Reshaping a minibinder against a DUF488 family protein

The surface this binder covers belongs to a DUF488 family protein from Actinomycetes. It combines a helix rich in charged side chains with a neighbouring loop that offers both nonpolar groups and exposed backbone. The binder is a 91-residue miniprotein. All structures here are modelled, and every verdict on binding is a prediction drawn from them, not a measurement.

Target sequence: MASREGGGPRPDVRVRRVHDPPEDGGGARVLVDRLWPRGMAKDRARLDAWLREVAPSPELRRWYGHDPARFEEFSARYRAELDGRDGAPPEAAEALERLRACAAEGPLTLLTATRDTDRGHVAVLADLLTRRP

Starting binder sequence: NELEEEMRAFARRMYRILRRIRKRLLRILRRLRNNDSPRARRIKRILRRIIRILFNLEIIFFLYLIKHPDEGETIDDDDDDDDDEDDALLQ

Co-folded model of the target and the binder:
Amino acid sequence: MASREGGGPRPDVRVRRVHDPPEDGGGARVLVDRLWPRGMAKDRARLDAWLREVAPSPELRRWYGHDPARFEEFSARYRAELDGRDGAPPEAAEALERLRACAAEGPLTLLTATRDTDRGHVAVLADLLTRRP
Amino acid sequence: NELEEEMRAFARRMYRILRRIRKRLLRILRRLRNNDSPRARRIKRILRRIIRILFNLEIIFFLYLIKHPDEGETIDDDDDDDDDEDDALLQ
Repeated sequence: MASREGGGPRPDVRVRRVHDPPEDGGGARVLVDRLWPRGMAKDRARLDAWLREVAPSPELRRWYGHDPARFEEFSARYRAELDGRDGAPPEAAEALERLRACAAEGPLTLLTATRDTDRGHVAVLADLLTRRP
Repeated sequence: NELEEEMRAFARRMYRILRRIRKRLLRILRRLRNNDSPRARRIKRILRRIIRILFNLEIIFFLYLIKHPDEGETIDDDDDDDDDEDDALLQ
């Protein structure tokens, strides 16, 4: 409630680790990793959807290797995949459209097993989903 | 309640069917990607429009499933792609 003054009706998009407890008001809970989190039971994850096709391509993920020095180039290449450019298969762009539809209908929580969410694909997704008109 | 469960099961079935049809049409479009004859261009235009309509319907059912969650049920975008139903028809 208190955050309305900052920019009008912006999408409420949150990033959480899949192991974090679910929170009230977080809306749709969507896992956006390509691989299922190790050691996580499906009934404990409380997922509404698992959209693995929105995750970076396996080639891009392997190239990135979570190297902070590569994050800017990773972000640019991942955005291109999500935009359907450079010969990217259409599935990532389609999955992004589903996330945009969720965010337009209410709060959206992006879930990931990635420990460094600030330099992960989920940061790129959150930025795209909350982009200014 | 029973009505909500029936509506969710229907929405899940529709989501999966629309997704399967749309992906099959995408494969046809891909086979035509290098064919630039006038007939092929017309077919590709029609396919792109149909694919877009199917995707928009798919989103409606996806949003319904998100807004009416059932504990233990997760929408999985890898589930049922080119799945047993198509293989059963080929048997």

Each trial makes replacements in the binder and is compared with the reference, the best design so far, which is initially the starting sequence.

Trial 1 is R52N/D81E. Binder R52 forms a salt bridge with target E97, while D81 has no lasting contact. The variant is predicted to engage the target about as tightly as the reference does. Neither new residue holds on to the target, and the bridge from binder K23 to target E53 also disappears, so both bridges seem dispensable.

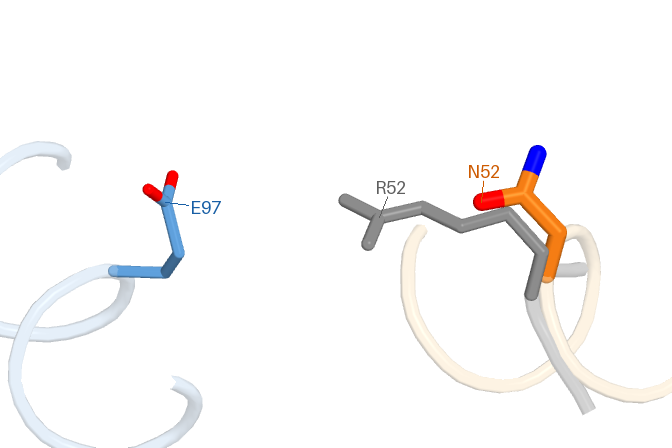
R52N beside target E97, with the old side chain in gray, the new one in orange and the target in blue. Here and below, any dashes link polar atoms that lie close in one sampled model; only those that persist from model to model count as bonds in the text.

Trial 2 is P69E/D78W. P69 grazes target D48, and D78 lies against target R52 in a salt bridge. If tested, this pair is expected to come out behind the reference. W78 finds no stable partner, and E69 puts a negative charge near target D48. Either repulsion or a poorly accommodated tryptophan could be responsible.

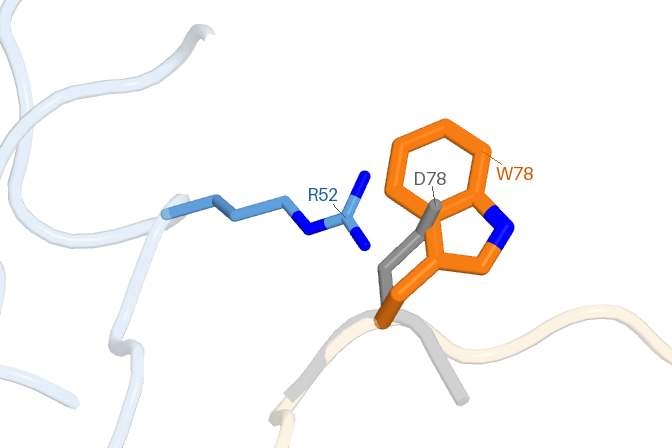
D78W shown with target R52.

Trial 3, D77A/D78G, changes D78 together with its neighbour. D77 pairs its backbone with that of target W50, rests on L51 and E53, hydrogen-bonds to the backbone of R52 and E53, and bridges to R52. The predicted binding verdict is steady. A77 retains only the backbone pairing, G78 skims the surface, and binder K23 loses its bridge. These acidic side chains apparently add little overall, perhaps because D77 also sits near the like charge of target E53.

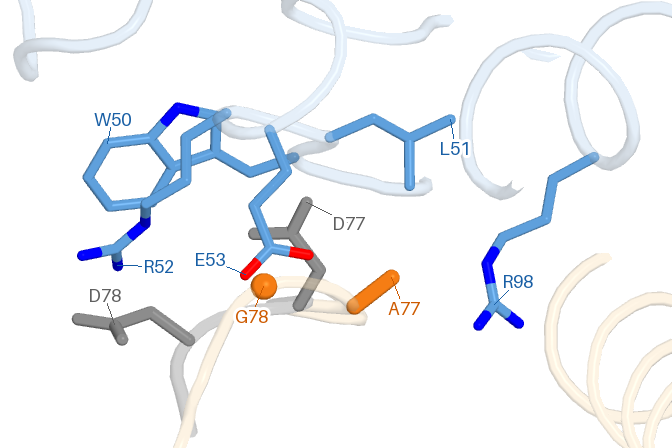
D77A/D78G with target W50, L51, R52, E53 and R98.

Trial 4, D76G, removes a side chain that leans on target W50 and bridges to target R52. The modelled binder holds the target about as tightly as the reference. G76 only brushes W50, suggesting that the aspartate contributes little, as is common for charge pairs exposed to water.

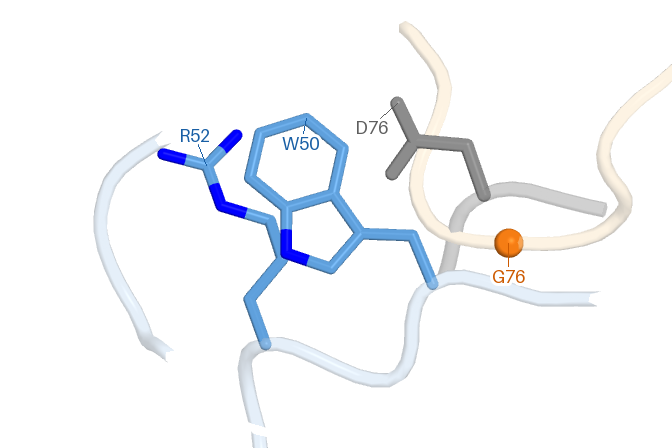
D76G next to target W50 and R52.

Trial 5 is L26H, in the binder's first helix, where leucine scarcely reaches target E94. The prediction puts it ahead of the reference. H26 settles against target P90 and E94 and hydrogen-bonds to E94, and binder R22 now presses on E94 too. Histidine probably suits this spot by offering a flat ring to the proline and a polar nitrogen to the carboxylate. L26H is carried forward.

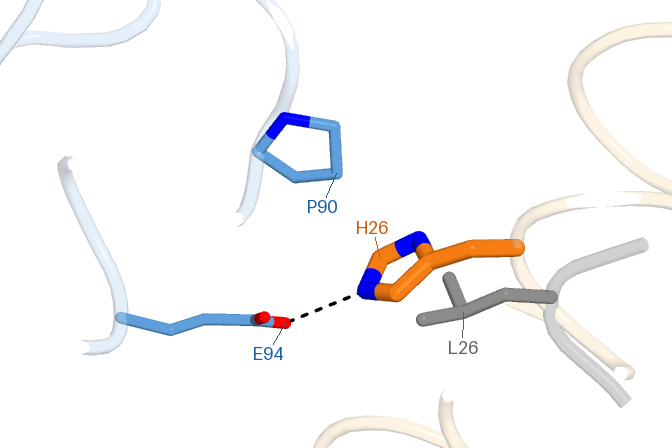
L26H with target P90 and E94.

Trial 6 is F62L, in the second helix. F62 nestles among target A49, L51, R98 and C102, where loop and helix meet. The predicted verdict is greatly worsened binding. L62 reaches only R98, and a new contact between binder D76 and target W50 does not compensate. Leucine is hydrophobic, but seems too small to span this site.

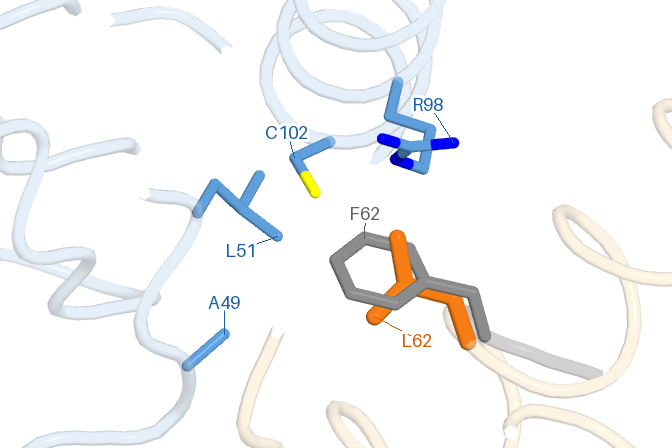
F62L among target A49, L51, R98 and C102.

Trial 7, E58Q, neutralizes the glutamate that bridges to target R98. This binder is predicted to engage less tightly than the reference. Q58 still hydrogen-bonds to R98, but binder Y15 loses its own hydrogen bond to that arginine. Because glutamine is nearly the same size as glutamate, the missing charge is the likely cause.

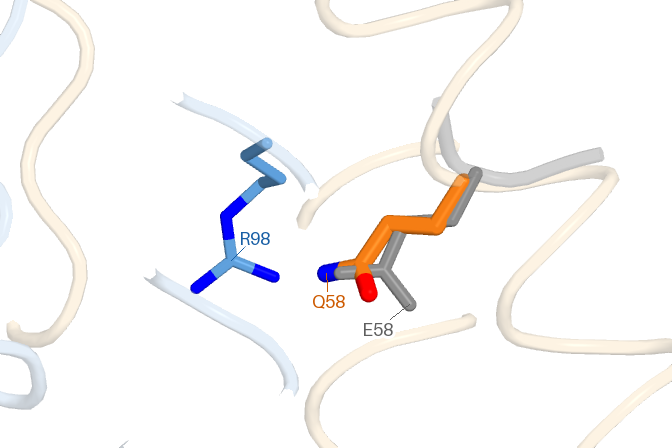
E58Q facing target R98.

Trial 8, R52M/D77N, revisits the binder arginine paired with target E97 and the aspartate lying along target W50 to E53. It is expected to finish behind the reference. M52 makes no lasting contact, and N77 touches and hydrogen-bonds to E53 alone, giving up the backbone pairing with W50. Binder R22 also loses its packing on target E94, and K23 its bridge. Both positions tolerated other replacements earlier, so the cost may lie in the accumulated losses.

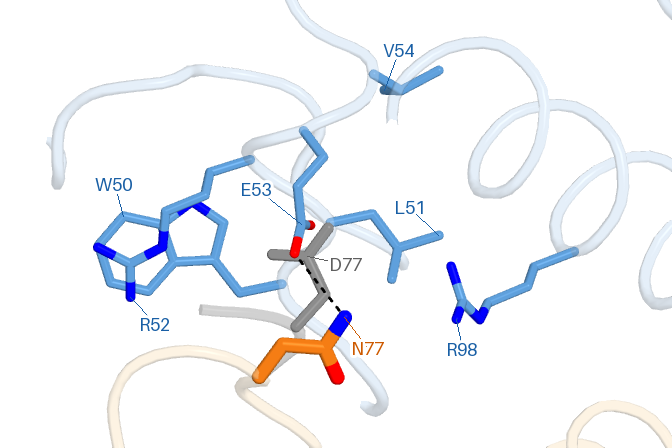
D77N with target W50 through V54 and R98.

Trial 9 is T74M, in the loop after the second helix. T74 contacts target L47 and A49 and hydrogen-bonds to the L47 backbone. The computed verdict is steady binding. M74 loses that bond but spreads across target W36, K42, L47, D48 and W50. Broader packing plausibly offsets the lost polar contact, and the reference keeps threonine.

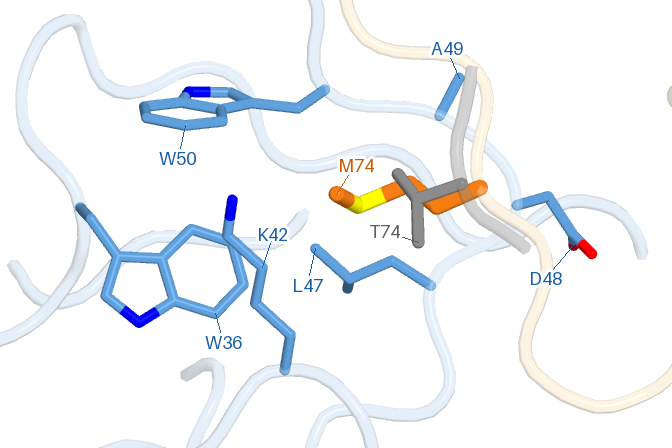
T74M with target W36, K42 and L47 through W50.

Trial 10, H26I, replaces the histidine that sits on target P90 and hydrogen-bonds to E94. The resulting binder is modelled as holding less tightly than the reference. I26 only grazes target P90, E91 and E94, and binder R22 stops packing on E94. Like the original leucine, isoleucine lacks a ring and a side-chain hydrogen-bond donor, which supports the earlier interpretation.

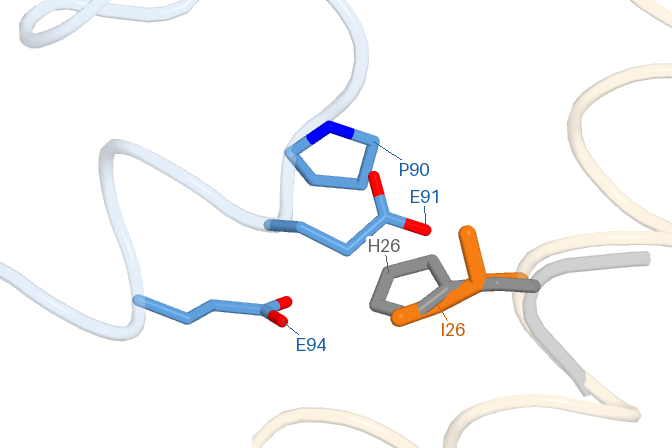
H26I near target P90, E91 and E94.

Trial 11 is L63P/I75M. L63 rests on target A101, C102 and E105, while I75 touches target A49 and pairs its backbone with D48 and W50. If tested, the variant is expected to fall far behind the reference. It cannot be placed reliably on the target, so its contacts are unknown. Proline disrupts helices and is a natural suspect, but its effect cannot be separated from that of methionine.

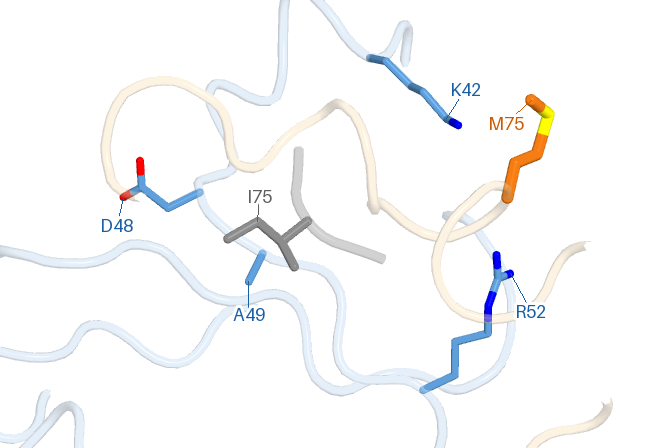
I75M, with the variant laid onto the earlier design's pose, near target K42, D48, A49 and R52.

Trial 12 is R30S/I75K. R30 forms a salt bridge with target E91, and I75 lies along target D48 to W50. Predicted binding worsens sharply. Neither new residue keeps a contact, the binder shifts, and its T74 and D76 lose interactions with the target. A charged lysine may fit poorly against target A49 and dislodge the binder's loop, although the lost R30 bridge could also matter.

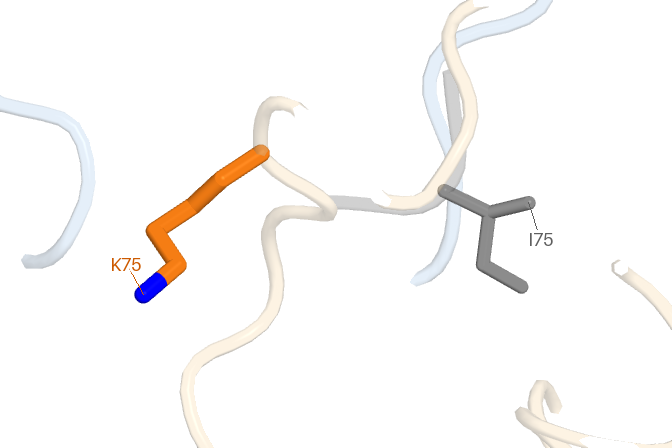
I75K, with the old binder laid onto the new pose and no target residue near enough to draw.

Trial 13 is P69Q/D76Q. In the reference, P69 lightly touches target D48 and D76 bridges to target R52. The variant is predicted to bind about as tightly as the reference. Q69 hydrogen-bonds to the D48 backbone, and Q76 leans on target W50. Binder D77 gains a bridge to target R98, while binder K67 and D78 lose some packing, so gains and losses appear to cancel.

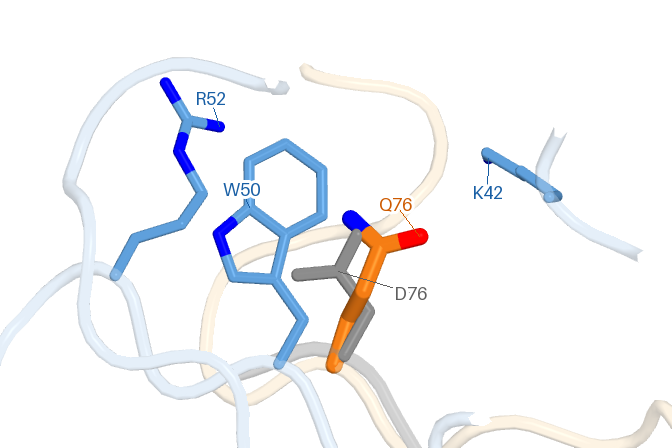
D76Q with target K42, W50 and R52.

Trial 14, F62I, returns to the ring seated among target A49, L51, R98 and C102. The prediction places it far behind the reference. No trustworthy bound arrangement emerges. Taken with F62L, this suggests that the site needs the size and flat shape of phenylalanine as well as its hydrophobicity.

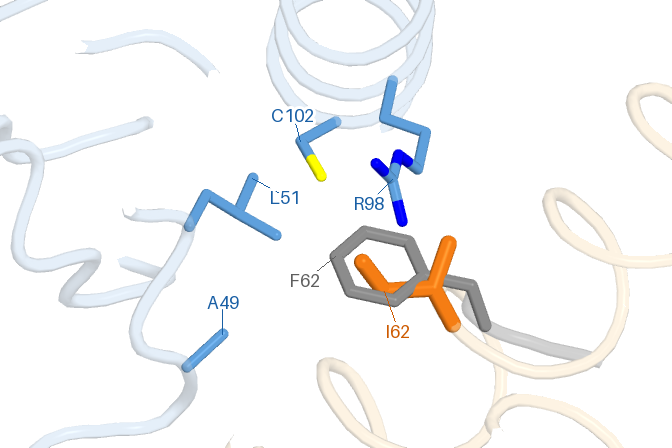
F62I shown with target A49, L51, R98 and C102.

Trial 15 is F55V/T74I. F55 lies on target E94 and E97, and T74 on target L47 and A49, with a hydrogen bond to the L47 backbone. The predicted verdict is improved binding. V55 keeps the E94 contact, and binder I59 now reaches E97. I74 gives up the hydrogen bond but adds target K42 to L47 and A49. Valine may let the helix seat better, and isoleucine may better match the nonpolar patch, but neither can be credited alone. Both are carried forward.

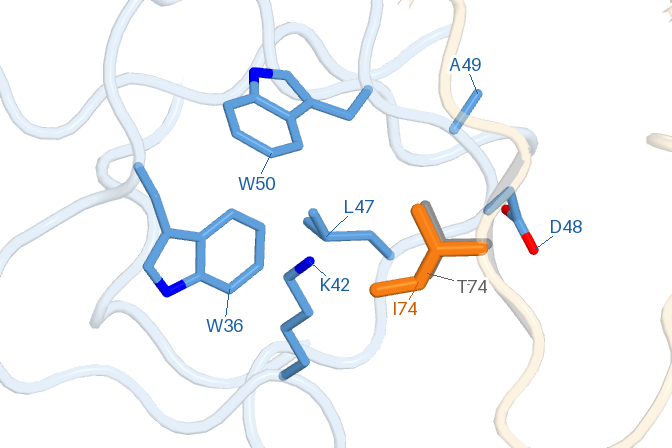
T74I with target W36, K42 and L47 through W50.

Trial 16, N1S, changes the binder's first residue, which has no persistent contact with the target. Modelled binding is about as tight as for the reference. Serine makes no contact either, as might be expected at a free chain end.

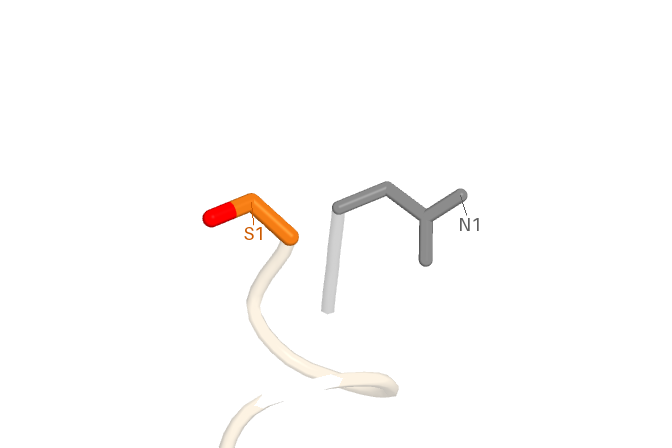
N1S, with no target residue close enough to draw.

Trial 17 tries D76G on the updated reference, where D76 still bridges to target R52. It is expected to come out level. G76 only skims target W50 and R52, and binder D77 loses its W50 backbone pairing and L51 contact. Meanwhile binder R22 trades packing on target E94 for a bridge to E53, H26 reaches target E91, and I74 reaches target W36. Small adjustments elsewhere seem to absorb the loss.

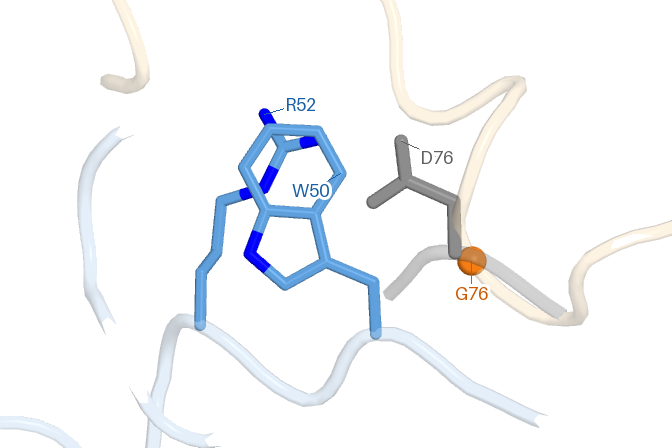
D76G beside target W50 and R52.

Trial 18 is I66L, at a second-helix position touching target A28 and D48. The computed verdict is steady. Leucine meets the same residues, so the branching of the side chain seems unimportant here, and the reference keeps isoleucine.

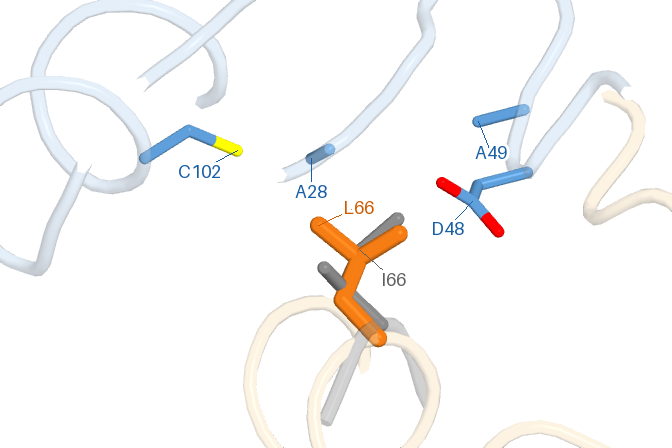
I66L with target A28, D48, A49 and C102.

The best design overall carries L26H/F55V/T74I. It is predicted to bind far better than the starting design, and its interface is modelled with confidence.

Final binder sequence: NELEEEMRAFARRMYRILRRIRKRLHRILRRLRNNDSPRARRIKRILRRIIRILVNLEIIFFLYLIKHPDEGEIIDDDDDDDDDEDDALLQ

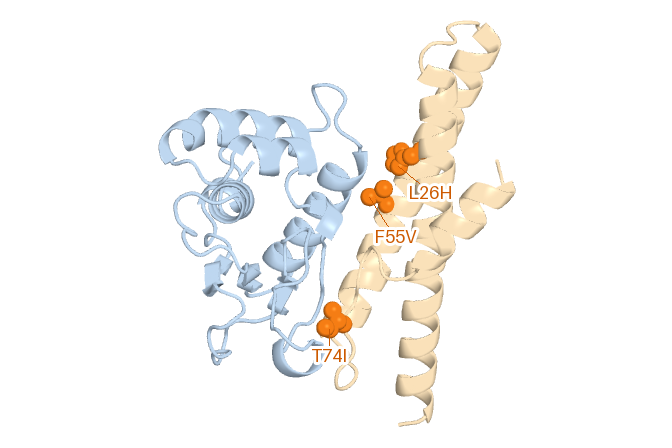
The whole final complex, with the target in pale blue, the binder in pale orange and side chains that differ from the start as orange spheres.

For this target, the predictions favor a binder with phenylalanine at position 62, filling the space among target A49, L51, R98 and C102, and a negative charge at 58 facing target R98. At 26 they prefer histidine, which can both pack and hydrogen-bond at target P90 and E94, to an aliphatic residue. They also favor valine at 55 together with isoleucine at 74. Leucine at 63 against the target's helix and isoleucine at 75 along its loop look worth keeping, though that evidence comes from paired replacements.

Binder positions 1, 66 and 76 tolerate the replacements tried, and several peripheral salt bridges can be lost at little predicted cost. The predictions argue against a smaller aliphatic residue at 62 or a neutral one at 58. More tentatively, they discourage proline within the second helix, lysine at 75, and an added negative charge beside target D48.